# Reshaping an antibody interface with DNA polymerase subunit beta

The starting design was an antibody Fv modelled against DNA polymerase subunit beta from Bacteroidota. All structures and binding outcomes here are in silico predictions, not measurements.

Target sequence: MTTKQNILATLKLHKPELLRFGVQNVGLFGSYSRNEQSSKSDIDLLIDFVPEKENFDNYMAVYDIFENIFKNEKIEVVTKNGLSPYIGPKILNEVMYV

Starting design: VH: QVQLVQSGAEVKKPGASVKVSCKASGYDFTYSIINWMRQAPGQGLEWMGWIRVSKRKTTYADKFQGRVTFTLDTSISTAYMELSRLRSDDTAVYYCARYGLPGTYYFEYWGQGTLVTVSS VL: DVVMTQSPLSLPVTLGQPASISCRSSQSLLDKYELYLLHWYLQKPGQSPQLLIYLASNRASGVPDRFSGSGSGTDFTLKISRVEAEDVGVYYCMQSLHTPYTFGQGTKLEIK

Predicted starting complex, target first:
Amino acid sequence: MTTKQNILATLKLHKPELLRFGVQNVGLFGSYSRNEQSSKSDIDLLIDFVPEKENFDNYMAVYDIFENIFKNEKIEVVTKNGLSPYIGPKILNEVMYV
Amino acid sequence: QVQLVQSGAEVKKPGASVKVSCKASGYDFTYSIINWMRQAPGQGLEWMGWIRVSKRKTTYADKFQGRVTFTLDTSISTAYMELSRLRSDDTAVYYCARYGLPGTYYFEYWGQGTLVTVSS
Amino acid sequence: DVVMTQSPLSLPVTLGQPASISCRSSQSLLDKYELYLLHWYLQKPGQSPQLLIYLASNRASGVPDRFSGSGSGTDFTLKISRVEAEDVGVYYCMQSLHTPYTFGQGTKLEIK
């Protein structure tokens, strides 16, 4: 189990690598962003692709990067355009961008 | 343009194996997930599993566990599905497919299908 | 496994008339982000399936606006406001929330 501070620092360090696959913004939301995480909590990440690079394969490339940099953690990756109208506003209000 | 081109039709005897290929073009195969489905004649669709290309990691539907194997040749952007110990009820059109938008898990691109006929 | 039940299985329709296809799942298809992972495909004669509707209600690119999807929880509906000859084929709902992914039995739409 890691910390909010470690996650945010790691995301910031790897922003240039994420940009190569079209990620223009990345942030942390969910229990880790609120310091409410347990040993079973996912690291919940929000990513925003430039429109021309938003496809499943670029998503998986980014997911591979997250798995490598957050080893032994369960990762959930949500796209900004994939947010529902019901939960999307809540996520956007809580997300901590780097 | 994204394409998935499958190998041609096959006729097999019960107890044999079949290996169907799915060649990808028009995109970077490295980060793909290739799903496999089948459709018996005049029947519906059945999901068989997927392979995550970058990790060579597979998930098989329980029904096919122990009989199906997904493999890759990344040098030619090709996925393979091998089904062993064939039975007459394995006669079907086999499809490979690729996901569309992130987080949706619908199949946007389908191969043309490969008919496998298993007859005594 | 999530069982997907379509009705009707056979749907003869007069050209220009509406059509409606029901899909029911044995479990809720709502994910933790409040999206319904329920999709509709059309398989025209001799072709691979093609996407019509994703996430219960979103039309895929190039799909005419006479097609619409709705539903929530376990009950979903595909509607065609005015059936055209090119709409002939077999319609499948699919859930992709739980592995194994599962399809409905199919609804064969024919012009009568």
């Amino acid at each position: 189990m890691t910390t909010k501070q470690n996650i945010l620092a790691t995301l910031k360090l790897h922003k240039p690598e994420l940009l190569r696959f079209g990620v223009q913004n990345v942030g942390l939301f969910g229990s880790y962003s609120r310091n409410e995480q347990s040993s079973k909590s996912d690291i919940d990440l929000l990513i925003d692709f430039v429109p021309e690079k938003e496809n499943f394969d670029n998503y998986m490339a980014v997911y591979d990067i997250f798995e490598n940099i957050f080893k032994n953690e369960k990762i959930e990756v949500v796209t900004k355009n994939g947010l529902s109208p019901y939960i999307g506003p809540k996520i956007l209000n809580e997300v901590m961008y780097v | 343009q994204v394409q998935l081109v499958q190998s041609g039709a096959e006729v097999k005897k019960p107890g044999a194996s079949v290996k169907v290929s799915c060649k990808a073009s028009g995109y970077d195969f490295t980060y793909s997930i290739i799903n496999w489905m089948r459709q018996a004649p005049g029947q519906g669709l059945e999901w068989m599993g997927w392979i995550r290309v970058s990790k060579r990691k597979t998930t098989y539907a329980d029904k096919f566990q122990g009989r199906v194997t997904f493999t890759l040749d990344t040098s030619i952007s090709t996925a393979y599905m091998e089904l062993s110990r064939l039975r007459s009820d394995d006669t079907a059109v086999y499809y490979c497919a690729r996901y569309g938008l992130p987080g949706t898990y619908y199949f946007e691109y389908w191969g043309q299908g490969t008919l496998v006929t298993v007859s005594s | 496994d999530v069982v997907m039940t379509q009705s009707p299985l056979s749907l003869p329709v007069t050209l220009g008339q509406p059509a409606s296809i029901s899909c029911r799942s044995s479990q809720s298809l709502l994910d933790k982000y409040e999206l319904y992972l329920l999709h509709w495909y059309l398989q025209k004669p001799g072709q691979s399936p093609q996407l019509l509707i994703y996430l219960a209600s979103n039309r895929a690119s190039g799909v005419p606006d006479r097609f619409s999807g709705s539903g929530s929880g376990t009950d979903f509906t595909l509607k065609i406001s005015r059936v055209e000859a090119e709409d002939v084929g077999v319609y499948y709902c699919m859930q992709s929330l739980h592995t194994p992914y599962t399809f409905g039995q199919g609804t064969k739409l024919e012009i009568k």

Numbering runs sequentially along each chain, without an antibody scheme. The heavy-chain loops sat on a target helix, covering hydrophobic Phe56, Tyr59 and Met60 and pairing arginines with acidic Asp57, Asp64 and Glu67. Light-chain CDR-L1 reached the target's Asp42 and Glu76, along with Val78, Ser84 and Ile87.

Each variant was built from and compared with the incumbent, the best design so far.

## Variant 1

In terms of predicted binding, heavy-chain Y27F, Y31F and G100R were a large step backward and were discarded.

Heavy-chain Tyr27 had rested on target Asp57, Tyr31 had covered target Phe21, Asp57, Met60 and Ala61, and Gly100 had shared a backbone hydrogen bond with target Phe56. The variant could not be placed reliably. Arginine may have crowded that close backbone approach, though the tyrosines also lost their hydroxyls.

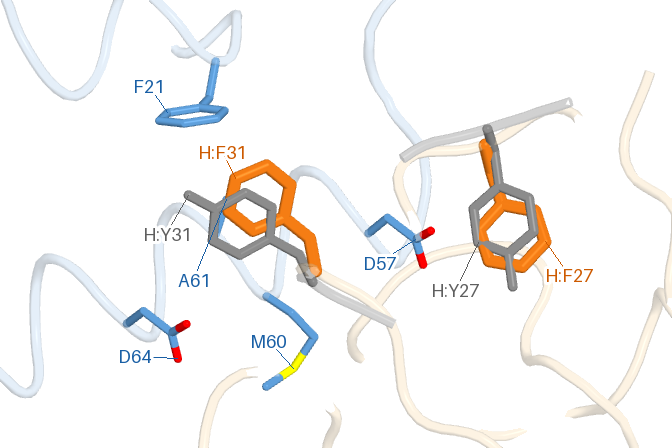
Heavy-chain Y31F and Y27F overlaid on the earlier pose, with old side chains gray, new ones orange, and target Phe21, Asp57, Met60 and Ala61 blue. Each close-up shows one of several predicted models, with close polar atoms joined by dashes; the text counts only contacts that most of the models share.

## Variant 2

In the presence of heavy-chain P102T, modelled binding appeared greatly diminished, so proline stayed.

Its ring had nestled against target Glu54, Asn55, Tyr59 and Thr79, whereas threonine gave no dependable pose. Proline restricts the backbone and offers a compact nonpolar surface, and CDR-H3 may have relied on both.

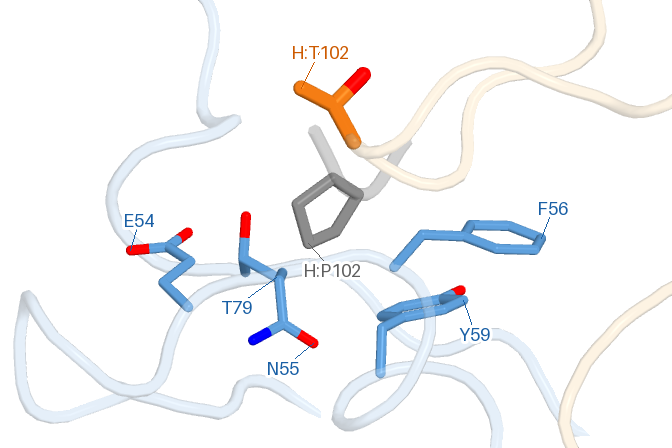
Heavy-chain P102T beside target Glu54, Asn55, Tyr59 and Thr79.

## Variant 3

Consider heavy-chain K55T, G100I and P102M. They badly hurt predicted binding and were dropped.

Heavy-chain Lys55 had only grazed target Asp64, Glu67 and Asn68, while Gly100 and Pro102 had fitted around target Phe56 and Tyr59. Extra bulk in CDR-H3 was a plausible cause, but the variant's placement was too uncertain to tell.

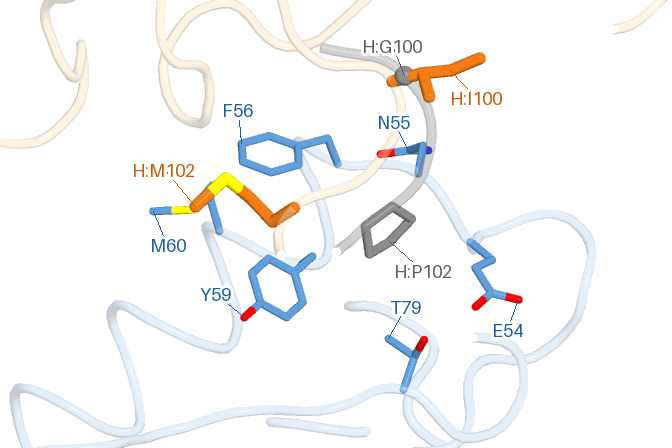
Heavy-chain P102M and G100I on the earlier pose, near target Phe56, Tyr59 and Met60.

## Variant 4

The effect of light-chain Y33K and E34I on computed binding was strongly detrimental, and neither was kept.

Both original residues had touched target Ile87. Light-chain Tyr33 had also met target Val78 and made a backbone hydrogen bond to Ser84. No trustworthy pose emerged, perhaps because charged lysine was a poor substitute for a ring among hydrophobic side chains.

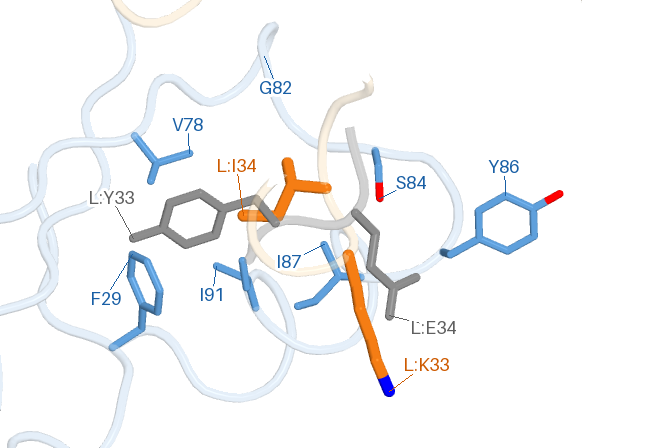
Light-chain E34I and Y33K on the earlier pose, near target Val78, Ser84 and Ile87.

## Variant 5

Once the binder acquired heavy-chain S32T and R52E, the complex was expected to be far less stable. The incumbent stood.

Heavy-chain Ser32 had merely brushed target Asp57, but Arg52 had lain on target Met60 and formed salt bridges with Asp64 and Glu67. Reversing its charge probably introduced repulsion, although no reliable structure was available to confirm this.

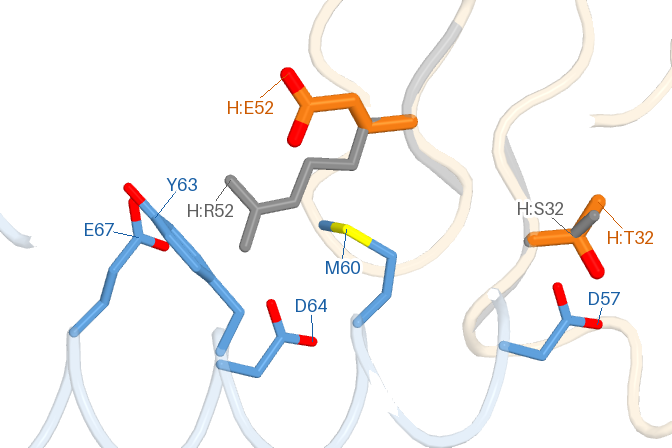
Heavy-chain R52E and S32T on the earlier pose, near target Asp57, Met60, Asp64 and Glu67.

## Variant 6

For predicted binding, heavy-chain R98H, Y99F and Y105K were a major setback and were rejected.

Heavy-chain Arg98 had paired with target Asp57, and both tyrosines had leaned on target Phe56. The new arrangement was unresolved. Histidine, shorter and mostly neutral, would struggle to keep the salt bridge, and lysine would remove an aromatic surface, so several losses may have combined.

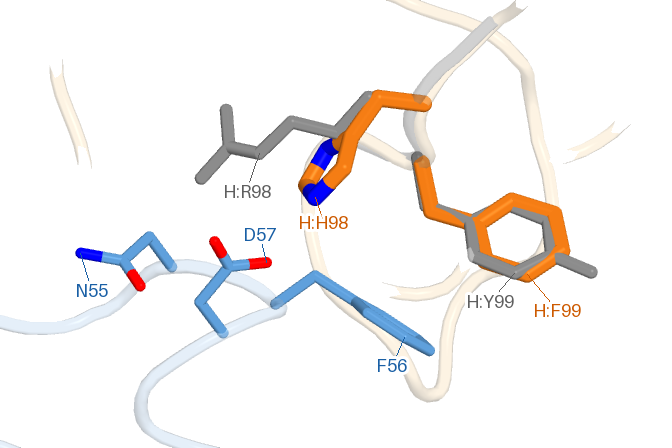
Heavy-chain R98H and Y99F on the earlier pose, near target Asn55, Phe56 and Asp57.

## Variant 7

With light-chain Y33F present, modelled binding appeared essentially unaffected, and the incumbent kept tyrosine.

Phenylalanine preserved the packing on target Val78 and Ile87 and added Phe29 and Glu76, while the backbone hydrogen bond to Ser84 disappeared. This suggested that the ring mattered more than its hydroxyl.

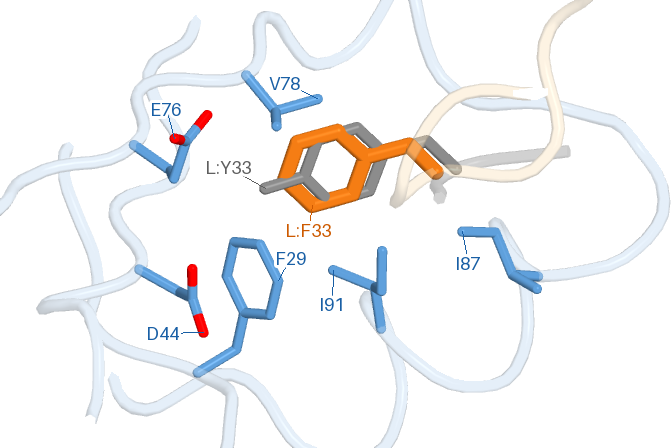
Light-chain Y33F among target Phe29, Glu76, Val78 and Ile87.

## Variant 8

Take heavy-chain Y99W and P102N. They severely weakened predicted binding and were set aside.

The tyrosine had contacted target Phe56, and the proline target Glu54, Asn55, Tyr59 and Thr79. Their replacements could not be positioned with confidence. Losing proline had already been costly alone, so this result said little about tryptophan.

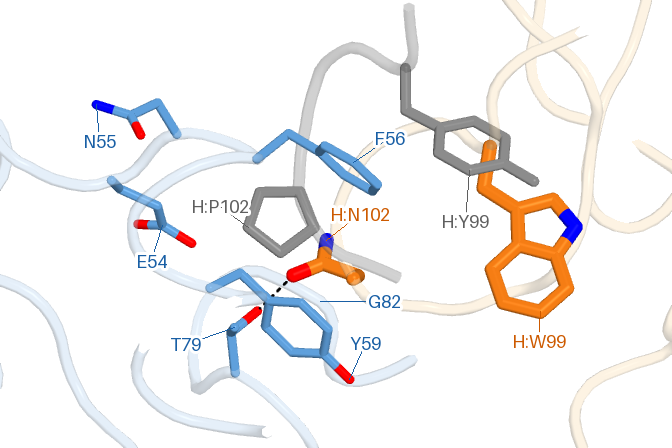
Heavy-chain P102N and Y99W near target Asn55, Phe56, Tyr59 and Thr79.

## Variant 9

The predicted effect of heavy-chain G103Q and light-chain D31N on binding was favorable, and both entered the new incumbent.

Heavy-chain Gly103 had made no lasting contact. Glutamine packed against target Tyr59 and Val78 and hydrogen-bonded to the backbones of Val77 and Thr79, as well as the Thr79 side chain. Its amide can both donate and accept hydrogen bonds, which suits exposed backbone. Light-chain residue 31 had no steady contact before or after, making glutamine the likelier contributor, though it was not tested alone.

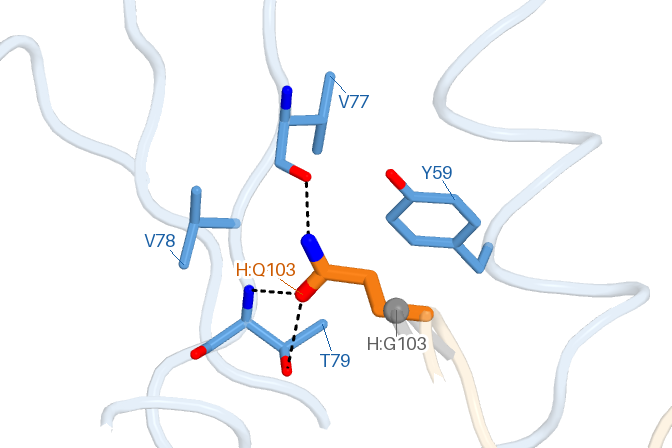
Heavy-chain G103Q beside target Tyr59, Val77, Val78 and Thr79.

## Variant 10

With the binder carrying heavy-chain Y105G, the complex was predicted to be much less stable, so tyrosine remained.

Glycine gave up the packing on target Phe56. Heavy-chain Gly100 also lost its hydrogen bond to that residue, while Tyr31 and Pro102 lost target Phe21 and Glu54, respectively. A new salt bridge from heavy-chain Lys55 to target Glu67 did not compensate. The ring apparently braced the surrounding interface.

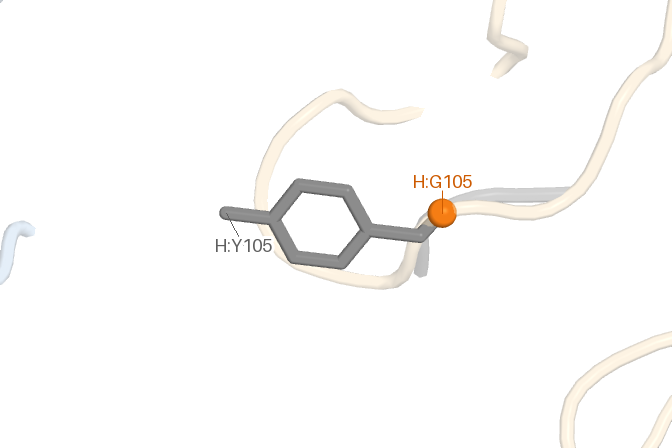
Heavy-chain Y105G, with the old binder overlaid on the new pose.

## Variant 11

In terms of computed binding, light-chain L35N was neither a clear gain nor a clear loss, and it was not adopted.

Leucine's packing against target Ser84 gave way to a hydrogen bond with the backbone of target Gly82. A polar group must shed water to form such a bond, which may explain the even trade.

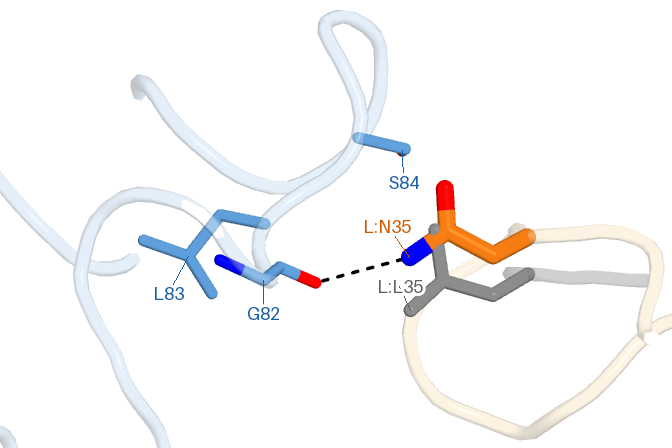
Light-chain L35N beside target Gly82, Leu83 and Ser84.

## Variant 12

In the presence of heavy-chain Y31D, predicted binding appeared little changed, and the incumbent stayed.

Tyrosine had covered target Phe21, Asp57 and Ala61, which aspartate only skimmed. Heavy-chain Tyr27 also lost its contact with target Asp57, and heavy-chain Arg52 its salt bridge to target Glu67. The contacts did not explain why these losses were tolerated.

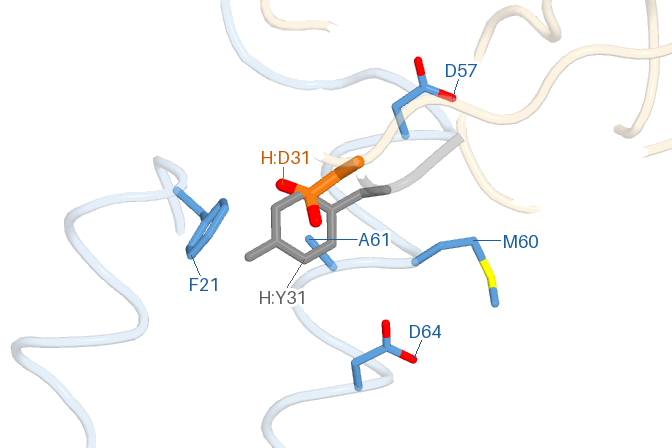
Heavy-chain Y31D near target Phe21, Asp57 and Ala61.

## Variant 13

Now consider heavy-chain P102M alone. It hurt modelled binding and was not kept.

Methionine retained target Tyr59 and reached Met60 but abandoned Glu54, Asn55 and Thr79. Heavy-chain Tyr27 shifted from target Asp57 to Phe56, and heavy-chain Arg52 from target Met60 to Tyr63. The longer, flexible residue seemed to be accommodated only by reseating the binder.

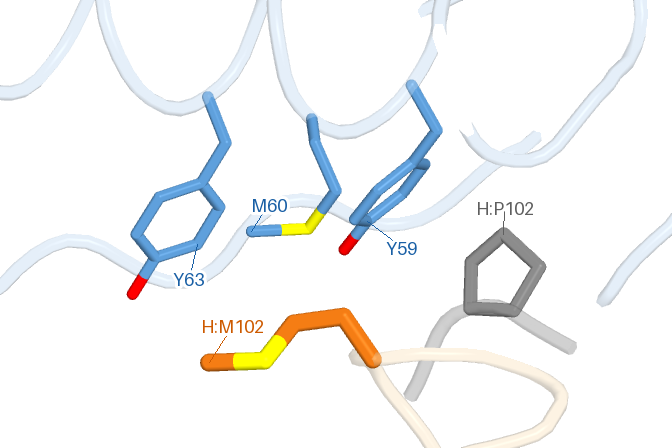
Heavy-chain P102M near target Tyr59, Met60 and Tyr63, with the old binder overlaid on the new pose.

## Variant 14

The effect of heavy-chain S32T with light-chain K32R and E34G on predicted binding was favorable, and all three were carried forward.

Heavy-chain Thr32 hydrogen-bonded to target Asp57, which serine had scarcely reached. Light-chain Lys32 had bridged to target Asp42 in the incumbent, whereas arginine's broad charged group engaged both Asp42 and Asp44.

Light-chain Gly34 surrendered most of the contact with target Ile87, but its neighbors gained. Light-chain Tyr33 met target Leu83 and bonded backbone to backbone with Ser84, and light-chain Leu35 met target Gly82. Glycine may have let the loop settle closer, though the three contributions could not be separated.

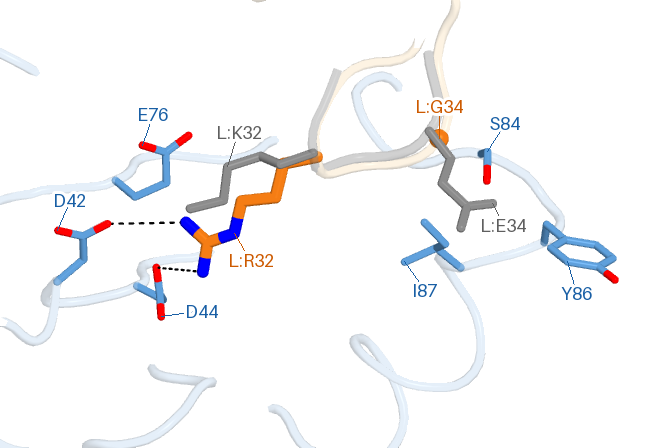
Light-chain K32R and E34G near target Asp42, Asp44, Ser84 and Ile87.

## Variant 15

Once the binder acquired heavy-chain Y27R, the complex was expected to be more stable, and this variant became the incumbent.

Tyrosine had simply rested against target Asp57. Arginine kept that packing, extended it to Asn55 and added a salt bridge to Asp57, so charge complementarity was the likely benefit. Elsewhere, light-chain Arg32 gained a salt bridge to target Glu76.

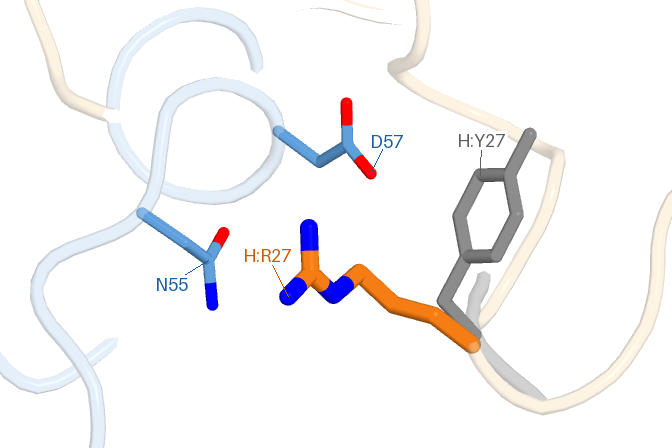
Heavy-chain Y27R beside target Asn55 and Asp57.

## Variant 16

For modelled binding, heavy-chain G100S and P102W were a long step back from the incumbent and were discarded.

Glycine had supplied the backbone bond to target Phe56, and proline had fitted against target Glu54, Asn55, Phe56, Tyr59 and Thr79. No convincing pose was found, possibly because this snug turn had no room for larger residues.

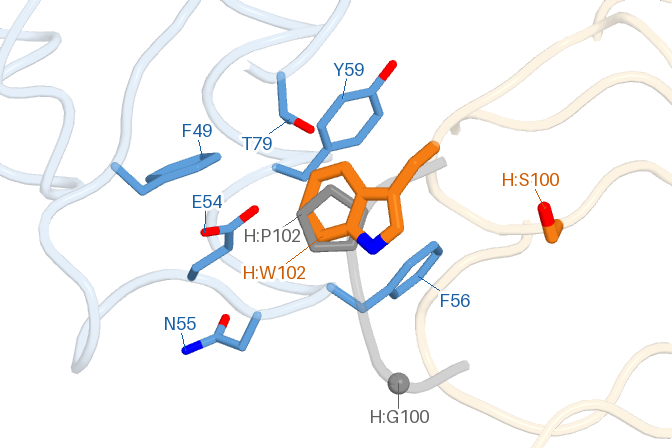
Heavy-chain P102W and G100S near target Phe49, Phe56, Tyr59 and Thr79.

## Variant 17

With heavy-chain P102L present, computed binding appeared sharply diminished, and proline was retained.

Leucine touched target Glu54 and Asn81, leaving Asn55, Phe56, Tyr59 and Thr79. Heavy-chain Gln103 lost its hydrogen bonds to target Thr79, and light-chain Arg32 its bridge to target Glu76. Hydrophobicity alone seemed insufficient, and proline's shape probably also positioned its neighbor.

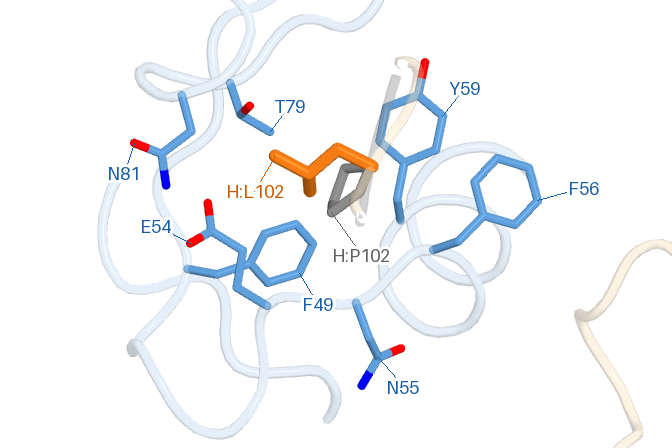
Heavy-chain P102L near target Glu54, Tyr59, Thr79 and Asn81.

## Variant 18

Take heavy-chain T32K and R52M with light-chain R32L. They greatly harmed predicted binding, and the incumbent held.

Threonine had hydrogen-bonded to target Asp57. The heavy-chain arginine had paired with target Asp64 and Glu67, and the light-chain arginine with Asp42, Asp44 and Glu76. The variant's pose was unreliable, but nonpolar replacements presumably left both acidic patches without partners.

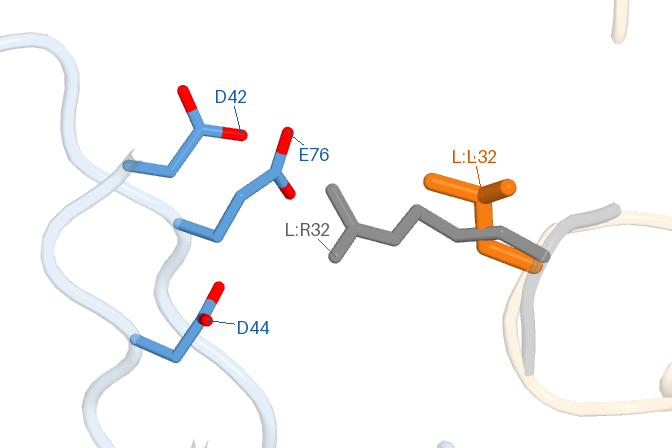
Light-chain R32L on the earlier pose, near target Asp42, Asp44 and Glu76.

## The resulting design and what the target wants

The best design was variant 15, with far better predicted binding than the start and a confidently modelled interface. It carried heavy-chain Y27R, S32T and G103Q and light-chain D31N, K32R and E34G.

Final design: VH: QVQLVQSGAEVKKPGASVKVSCKASGRDFTYTIINWMRQAPGQGLEWMGWIRVSKRKTTYADKFQGRVTFTLDTSISTAYMELSRLRSDDTAVYYCARYGLPQTYYFEYWGQGTLVTVSS VL: DVVMTQSPLSLPVTLGQPASISCRSSQSLLNRYGLYLLHWYLQKPGQSPQLLIYLASNRASGVPDRFSGSGSGTDFTLKISRVEAEDVGVYYCMQSLHTPYTFGQGTKLEIK

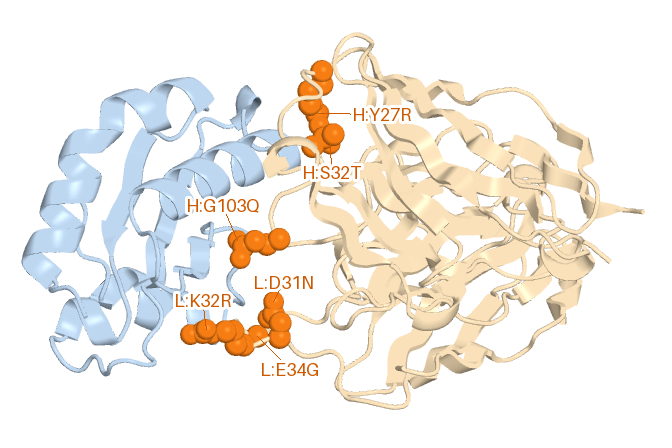
The final complex, with the target pale blue, the binder pale orange and side chains that differ from the start as orange spheres.

The predictions favored positive charge facing the target's acids: heavy-chain Arg27 and Arg98 at Asp57, heavy-chain Arg52 at Asp64 and Glu67, and light-chain Arg32 at Asp42, Asp44 and Glu76. The favored design also placed hydrogen-bonding side chains at heavy-chain Thr32, facing target Asp57, and heavy-chain Gln103, facing target Val77 and Thr79.

Around target Phe56 and Tyr59, the predictions favored compact heavy-chain Gly100 and Pro102, supported by aromatic Tyr105. Light-chain position 33 accepted either tyrosine or phenylalanine against target Val78, while heavy-chain position 31 and light-chain position 35 each tolerated a polar substitute.

The clearest things to avoid, each tested alone, were replacing heavy-chain Pro102 and stripping the side chain from heavy-chain Tyr105. On the less direct evidence of combined changes, the predictions also disfavored enlarging heavy-chain Gly100, putting lysine at light-chain position 33 and removing the arginines that faced acidic patches.